# Mutating a two-helix minibinder against a Roadblock/LAMTOR2 domain

An arginine stood among the leucines of the target's first helix, offering a positive charge beside a hydrophobic surface. The target was a Roadblock/LAMTOR2 domain-containing protein from Teredinibacter turnerae, and the binder was a 67-residue miniprotein. All structures and outcomes here were calculated, so changes in binding are predictions and not measurements.

Target sequence: MSQLHLKRALLELSLEHGVIGCALVATDTGFVFASTLVQSEFEIIAESARDYWILHTKNTQAFDRLGDVRNISVQHQKGLLNVQPCDDQTLLVTLAKLGHVQWQNWPEKVANLAKNLSVSAN

Starting binder: SEEEEERITALIHEDGREIFGLFNRLDELLEAGDPADAKEIAAIEKRIDELFDRIENRKNAVFNLMN

A model of the two together, with the target as the first chain:
């Protein structure tokens, strides 16, 4: 039941205008444990996009004045990758068309998604 | 092509509307807890699984068209 609700929530995000696909990635390992695209190329992209998140953690002192990173967006020639934390152990990786998604509106959507994660201790 | 991508995206969204309606109905039936609804619940769950599969396949097709 909770896994079905997680799939529902992830699908809902993936249907936002301009979104191509969404994946949930374990922060520590890069394992893709949920995805709206069952496609090896997308899963490799999602696993690799985790590296953007890991890279920022190596330079946190330089950015102390700016506060915590809320998300990372990387604009490629053919699309945009967005990486956001869902909880301490999970990242949401989103592949989207350029210029369609208003990422500032996503924290509430991702918080709602995170409620469906079974690993939450809280 | 952009035309083909748009047509497939429209089909995905059409299925999305159906699947969310089914989730809402399922939530109502499960909250009611009436054993008489067991056949309808099973049919809804089966249709939800079928729609997830179809949406995933169509999303894969859209992803492949972006190349």
């Amino acid at each position: 039941m909770s896994q079905l609700h997680l799939k529902r929530a992830l699908l809902e995000l993936s249907l936002e205008h301009g979104v191509i696909g969404c994946a949930l990635v374990a922060t520590d390992t890069g394992f893709v444990f949920a995805s709206t695209l069952v496609q090896s190329e997308f899963e490799i992209i999602a696993e690799s996009a985790r590296d953007y998140w890991i890279l920022h953690t190596k330079n946190t002192q330089a950015f102390d004045r700016l506060g915590d990173v809320r998300n990372i967006s990387v604009q490629h020639q053919k699309g945009l990758l967005n990486v956001q934390p869902c909880d301490d152990q999970t990242l949401l990786v989103t592949l989207a068309k350029l210029g369609h998604v208003q990422w500032q509106n996503w924290p509430e959507k991702v918080a709602n998604l995170a409620k469906n994660l079974s690993v939450s201790a809280n | 092509s952009e035309e083909e991508e748009e047509r497939i995206t429209a089909l995905i969204h059409e299925d999305g509307r159906e699947i969310f309606g089914l989730f809402n109905r399922l939530d109502e039936l499960l909250e009611a807890g009436d054993p008489a609804d067991a056949k309808e619940i099973a049919a809804i769950e089966k249709r939800i699984d079928e729609l997830f599969d179809r949406i995933e396949n169509r999303k894969n097709a859209v992803f492949n068209l972006m190349n």

That arginine was Arg8. At the start, the binder's first helix met it with Asn24 and Asp27, and laid Phe20 and Phe23 against the same target helix. The binder's second helix ran from the target's Leu11, past the loop from Thr36 to Gln39, to a hydrophobic patch around Ile45 and Leu95. Each round mutated the incumbent, the best binder so far, and was compared with it.

## Round 1: I12W, I55L and N60Q

Together, I12W, I55L and N60Q ranked far worse. In the binder, Ile12 had grazed the target's Leu15, Ile55 had packed against Leu11, and Asn60 had hydrogen-bonded to the Val38 backbone. The mutant could not be placed reliably on the target, so no new contacts could be read and no single mutation blamed.

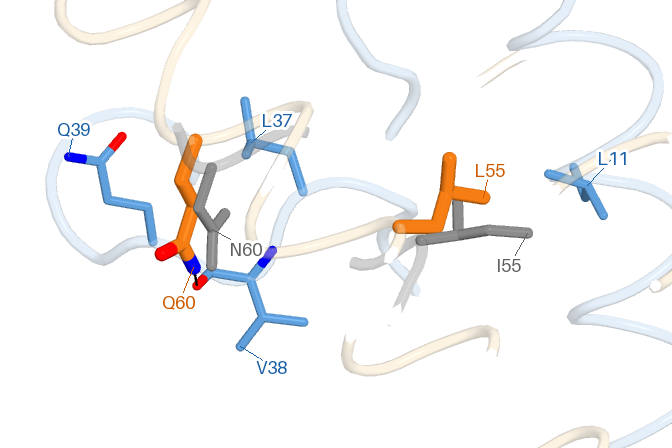
N60Q and I55L near the target's Leu11, Val38 and Gln39, with old side chains in gray, new ones in orange and target residues in blue. Throughout, dashed lines are the polar contacts of just the one model drawn; only those that persist from model to model count as bonds in the text.

## Round 2: I55Q and E56T

The calculation strongly disfavored I55Q with E56T. The binder's Ile55 and Glu56 had rested on the target's Leu11 and Val38, respectively, and the mutant again had no dependable binding geometry. A polar amide against leucine and a weaker helix former at position 56 were both plausible costs.

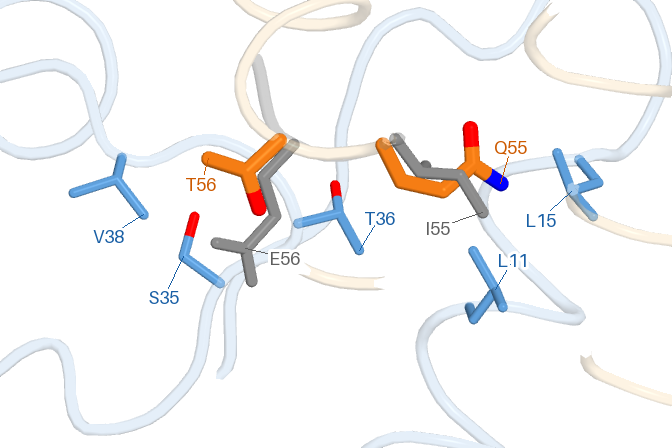
E56T and I55Q with the target's Leu11, Thr36 and Val38.

## Round 3: N60S

N60S, in the second helix, ranked better and became the incumbent. Serine kept asparagine's hydrogen bond to the backbone of the target's Val38. Nearby, the binder's Glu56 gained contact with Thr36, Lys59 bonded to the Ile20 backbone, and Phe63 exchanged Leu37 for Ile20. The shorter side chain probably let the helix settle more comfortably against the target loop.

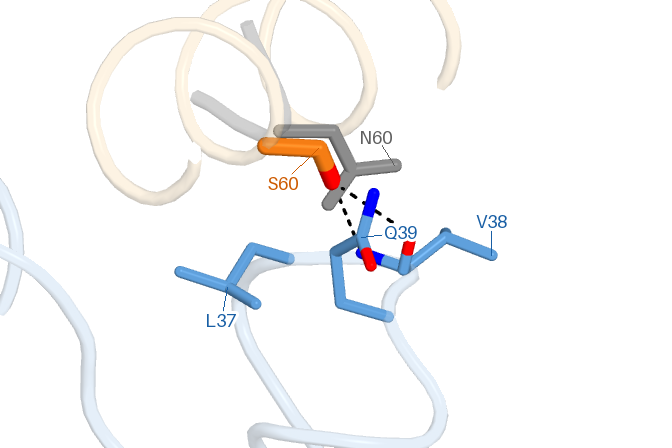
N60S beside the target's Leu37, Val38 and Gln39.

## Round 4: I48N

I48N was disfavored by the calculation. The binder's Ile48 had only brushed the target's Leu4, and asparagine made no lasting contact. So small a loss did not explain the result well. Isoleucine may also have supported the packing between the binder's own helices.

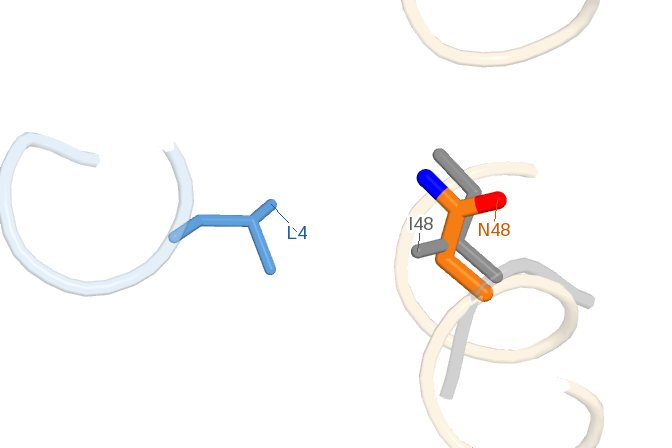
I48N near the target's Leu4.

## Round 5: K59R and S60D

The pair K59R and S60D ranked worse. Binder Arg59 kept lysine's bonds to the backbone of the target's Ser14 and Ile20, and added contacts with Ser14 and Thr36. Asp60 bonded to the backbone of both Val38 and Gln39, while Glu56 lost Thr36. The richer network did not account for the decline, though burying these charged groups may have cost more than their bonds returned.

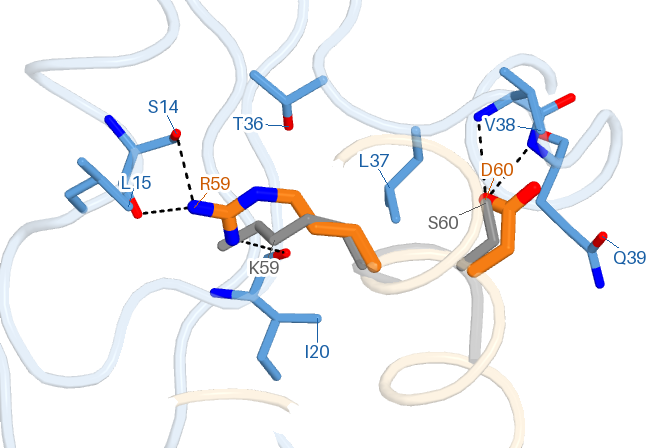
K59R and S60D with the target's Ser14, Ile20 and Thr36 to Gln39.

## Round 6: F20K and F63I

With F20K and F63I, the design ranked far worse. The binder's Phe20 had covered the target's Arg8, Leu11, Glu12 and Leu15, whereas lysine found no stable partner, and Asn24 lost its bond to Arg8. Ile63 touched Ile20, Leu37 and Leu95 but no longer reached Gln39, Glu41, Phe42 or Ile45. Both helices had lost a broad aromatic surface, and either loss could have mattered.

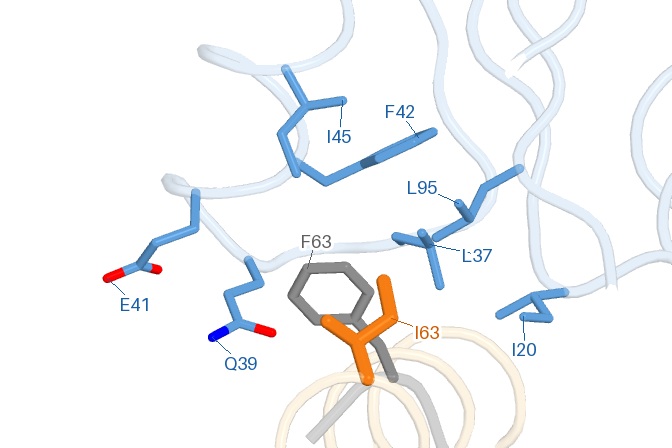
F63I among the target's Ile20, Leu37, Phe42, Ile45 and Leu95.

## Round 7: F52M and F63Y

F52M combined with F63Y was disfavored. Binder Met52 retained the target's Lys7 and Leu11 but lost Leu4. Tyr63 gained a hydrogen bond to Glu41 and contact with Leu37, while giving up Phe42 and Ile45. The hydroxyl may have drawn the ring away from the hydrophobic patch, although its effect was not separated from that of the methionine.

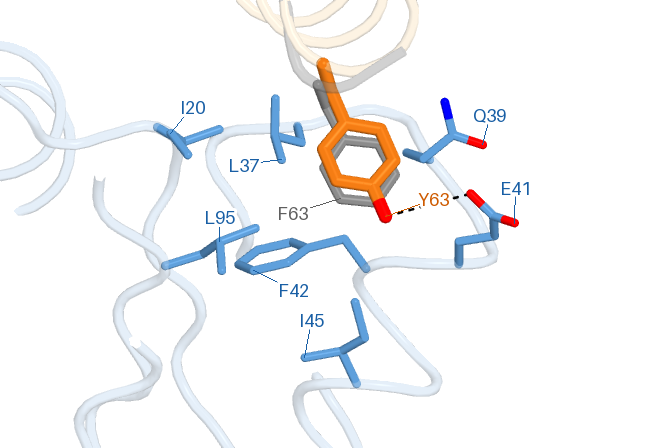
F63Y with the target's Glu41, Phe42, Ile45 and Leu95.

## Round 8: H13F, F23D and F52W

H13F, F23D and F52W jointly ranked far worse. All lay along the target's first helix, with binder His13 on Leu15, Phe23 on Leu4 and Arg8, and Phe52 on Leu4, Lys7 and Leu11. No trustworthy complex emerged. A carboxylate beside Leu4 or crowding by the larger rings could have been responsible.

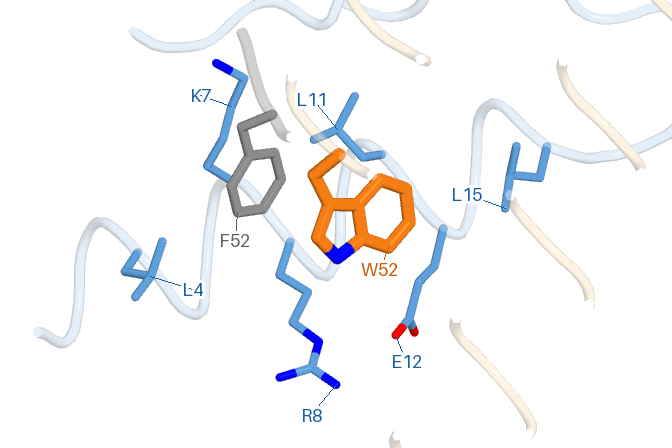
F52W facing the target's Leu4, Lys7 and Leu11.

## Round 9: E5Q and F23Y

The calculation disfavored E5Q with F23Y, both in the first helix. Neutralizing the binder's Glu5 reduced its salt bridge with the target's Lys97 to a glancing contact. Tyr23 kept the packing on Leu4 and Arg8 and added a bond to the Leu4 backbone. The lost charge pair was the more visible cost, but tyrosine was never tested alone.

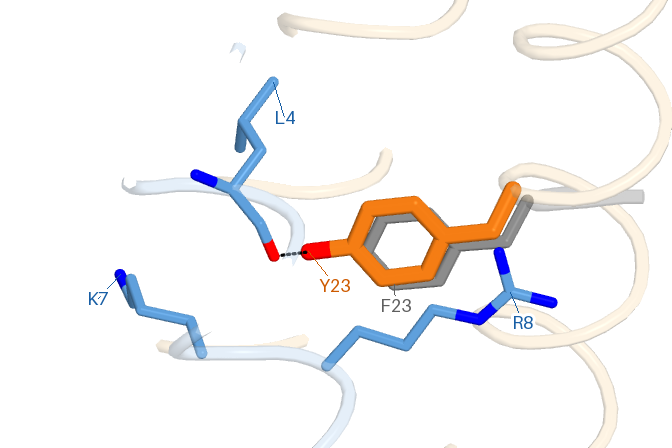
F23Y beside the target's Leu4, Lys7 and Arg8.

## Round 10: N67D

N67D left the ranking essentially unchanged, and the incumbent was retained. The backbone of the binder's terminal Asn67 had hydrogen-bonded to the target's Lys78, which aspartate hardly touched. A charge at an exposed chain end probably had little to gain from that lysine.

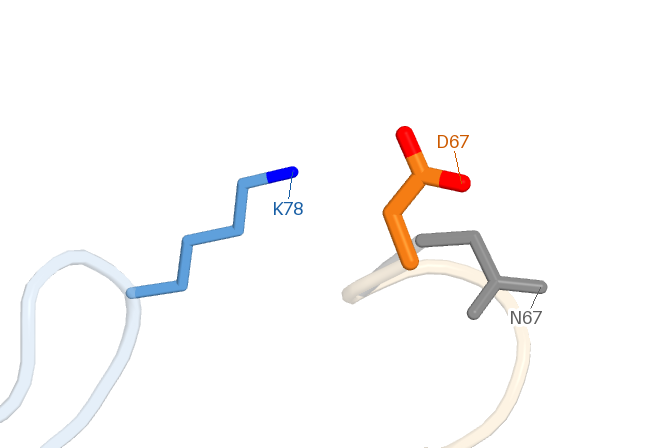
N67D near the target's Lys78.

## Round 11: E56D and N64T

E56D and N64T together ranked worse. The binder's Glu56 had spanned the target's Thr36, Leu37 and Val38, but the shorter aspartate reached only Val38. Thr64 lost a marginal contact with Gln39. Binder Ser60 also lost its bond to Val38 and Lys59 its packing on Leu37, suggesting a looser fit along the loop.

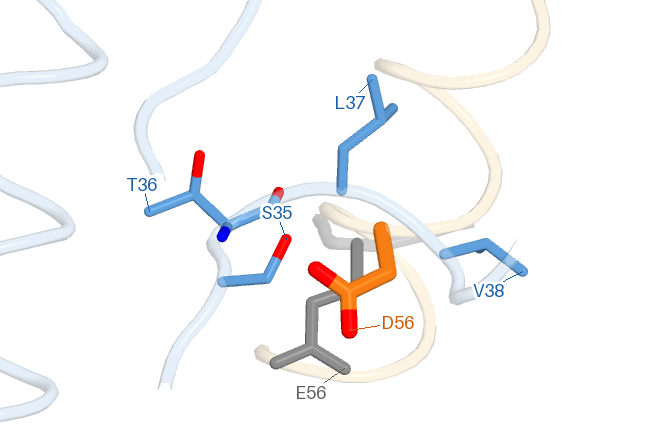
E56D against the target's Thr36, Leu37 and Val38.

## Round 12: S60E

On its own, S60E was disfavored by the calculation. Glutamate lay against the target's Gln39 without serine's bond to the Val38 backbone. The binder's Glu56 lost Thr36 and Lys59 lost Leu37, although Phe63 regained Leu37. This isolated change supported the inference that position 60 suited a small hydrogen-bonding side chain.

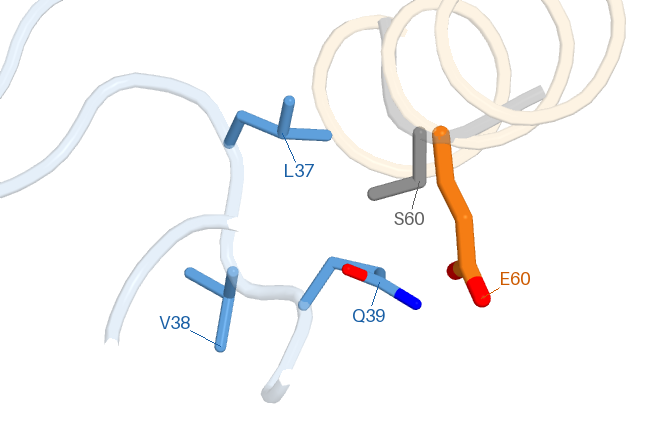
S60E beside the target's Leu37, Val38 and Gln39.

## Round 13: S60N and N64D

Restoring asparagine through S60N, alongside N64D, ranked worse. Binder Asp64 formed a hydrogen bond to the target's Gln39, but Asn60 only packed on Gln39 and missed the Val38 backbone. The contacts with Thr36 and the Ile20 backbone that had arrived with serine disappeared, and Phe63 traded Ile45 for Leu37. This was consistent with the helix sitting better with serine.

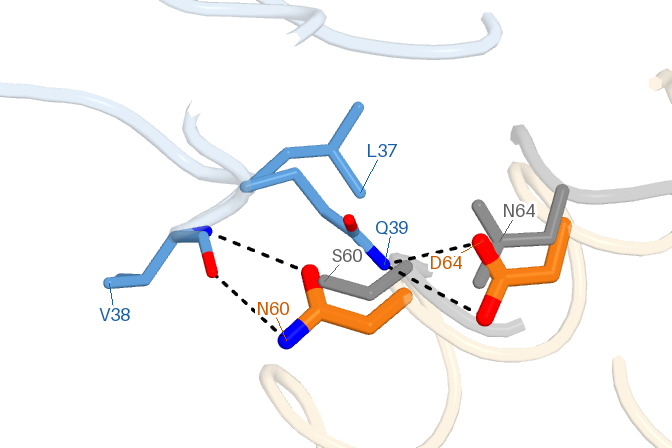
S60N and N64D with the target's Leu37, Val38 and Gln39.

## Round 14: F23Y, I48M and S60F

The combination of F23Y, I48M and S60F was strongly disfavored. Binder Tyr23 added bonds to the backbone of the target's Leu4 and Arg8, and Met48 remained at the fringe of Leu4. Phe60 packed on Leu37 and Gln39, but its ring could not keep the hydrogen bond to Val38. The binder's Glu56, Lys59 and Phe63 all shed loop contacts, making bulk at position 60 a likely but unisolated cause.

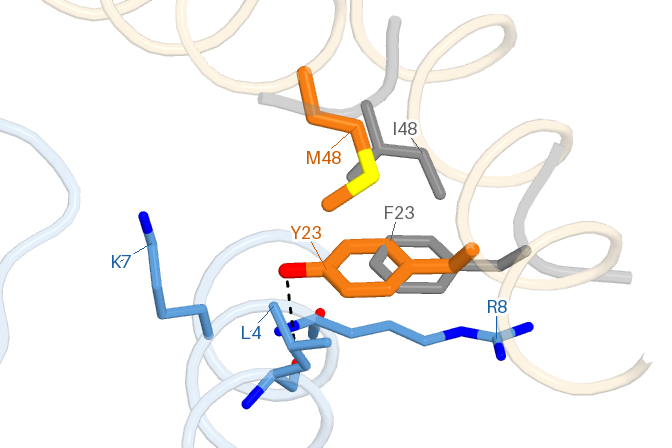
F23Y and I48M near the target's Leu4, Lys7 and Arg8.

## Round 15: F23Q, D27I and E56P

F23Q, D27I and E56P ranked far worse as a set. Binder Gln23 left the target's Leu4 and Arg8 to bond with Glu12, and Ile27 could not replace the salt bridge to Arg8. Pro56 touched Leu11 instead of the loop. The binder appeared to shift, with its Asp49 now pairing with Arg8 and its Phe20 losing Arg8 and Leu11. Proline, which lacks a backbone amide hydrogen, may also have distorted the second helix.

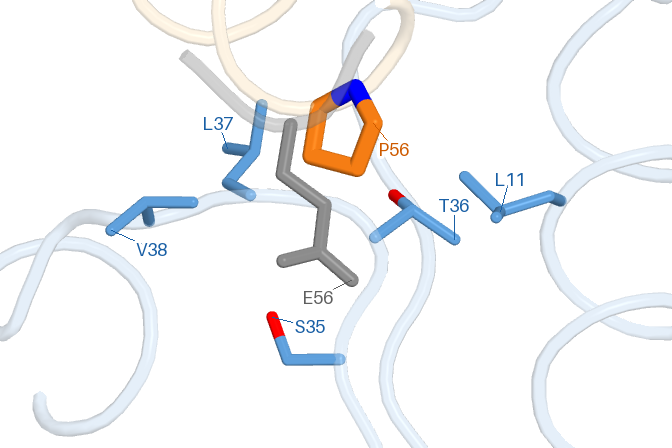
E56P with the target's Leu11, Thr36, Leu37 and Val38.

## Round 16: F20L and D27N

The calculation weighed heavily against F20L with D27N. Binder Leu20 kept only the target's Glu12, leaving Arg8, Leu11 and Leu15. Asn27 lost the salt bridge to Arg8, and Asn24 lost its hydrogen bond there too. Even these conservative mutations stripped Arg8 of partners, suggesting that ring size, negative charge or both mattered.

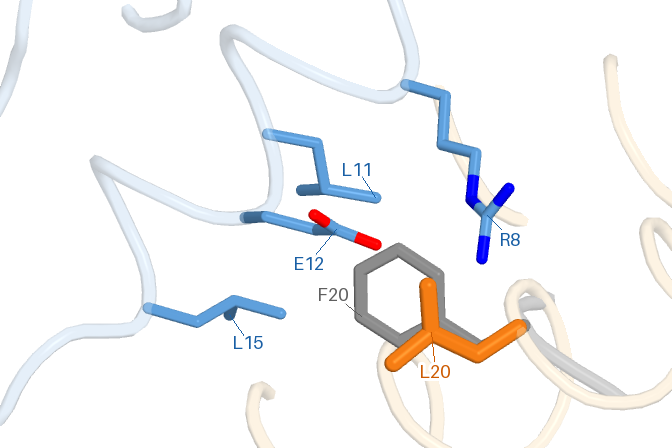
F20L facing the target's Arg8, Leu11, Glu12 and Leu15.

## Round 17: N24D and M66W

N24D with M66W was favored by the calculation, and both were carried forward. Binder Asp24 turned a neutral hydrogen bond with the target's Arg8 into a salt bridge, while Asp27 gained a bond to His5. Near the end of the second helix, Trp66 kept methionine's packing on Ile20, Lys78 and Leu95 and extended it to Gly79. Either the charge pairing or the wider surface could have produced the gain.

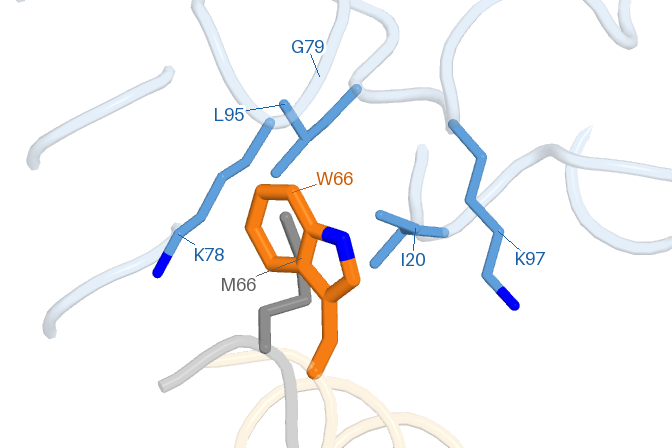
M66W among the target's Ile20, Lys78, Gly79 and Leu95.

## Round 18: F23I, E56K and N57Q

Introducing F23I, E56K and N57Q gave a design that ranked better and replaced the incumbent. Binder Ile23 still packed on the target's Leu4 and Arg8, and Ile48 now settled against Leu4. Lys56 lay on Leu37 and Val38, while Gln57 lost a faint contact with Val38. The contacts did not clearly explain the gain. Tolerance of the charge reversal suggested that position 56 packed mainly through its long aliphatic stem.

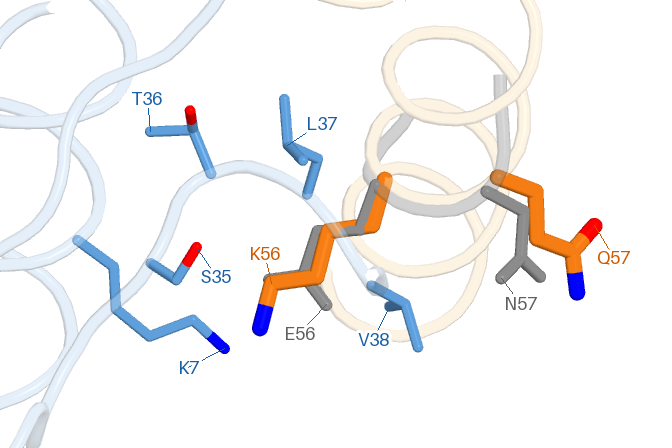
E56K and N57Q beside the target's Thr36, Leu37 and Val38.

## Round 19: K59F and W66M

K59F together with the reversion W66M ranked better, and both were kept. The binder's Lys59 had bonded to the target's Ser14 side chain and the backbone of Ser14, Val19 and Ile20. Phenylalanine gave up those bonds and packed on Leu11, Ser14, Thr36 and Leu37. Met66 only skimmed Ile20, Lys78 and Leu95, where tryptophan had packed. Replacing a buried charge with a hydrophobic ring was the likelier source of the gain, though it was not isolated.

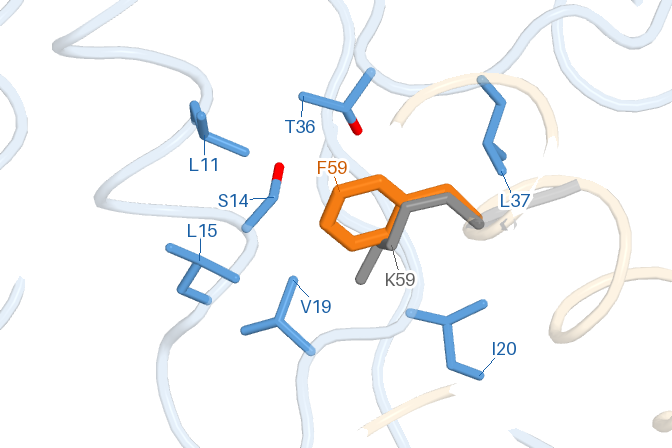
K59F among the target's Leu11, Ser14, Thr36 and Leu37.

## The final design

The design from round 19 was the best overall. It ranked far better than the start, and its interface was predicted with confidence. It carried F23I, N24D, E56K, N57Q, K59F and N60S, with position 66 back at methionine.

Final binder: SEEEEERITALIHEDGREIFGLIDRLDELLEAGDPADAKEIAAIEKRIDELFDRIKQRFSAVFNLMN

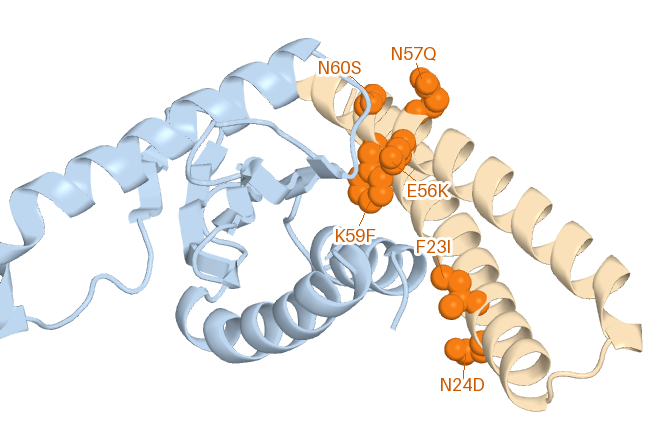
The whole final complex, with the target in pale blue, the binder in pale orange and side chains that differ from the start as orange spheres.

## What the target wants from a binder

Along the target's first helix, the predictions favored hydrophobic cover with acidic residues at its edge. Binder Phe20 spanned Arg8 to Leu15, while Ile19, Phe52 and Ile55 joined it around Leu11, and Ile23 and Ile48 met Leu4. Asp24 paired with the target's Arg8, Asp27 bonded to His5, and Glu5 formed a separate salt bridge with Lys97.

Along the target's Thr36 to Gln39 loop, the predictions favored a long side chain at binder position 56, phenylalanine at 59 and a small serine at 60 bonding to the Val38 backbone. Phe63 filled the patch formed by the target's Ile20, Leu37, Phe42, Ile45 and Leu95. Only the preferences at positions 48 and 60 rested on single mutations, so the others were less certain.

Designs were disfavored when they replaced Phe20 or Phe63, put polar residues at 23, 48 or 55, removed the charge at 5 or 27, shortened residue 56 or enlarged residue 60. Extra hydrogen bonds often accompanied a worse ranking, so the predictions favored close hydrophobic packing and well-placed charges over simply adding polar contacts.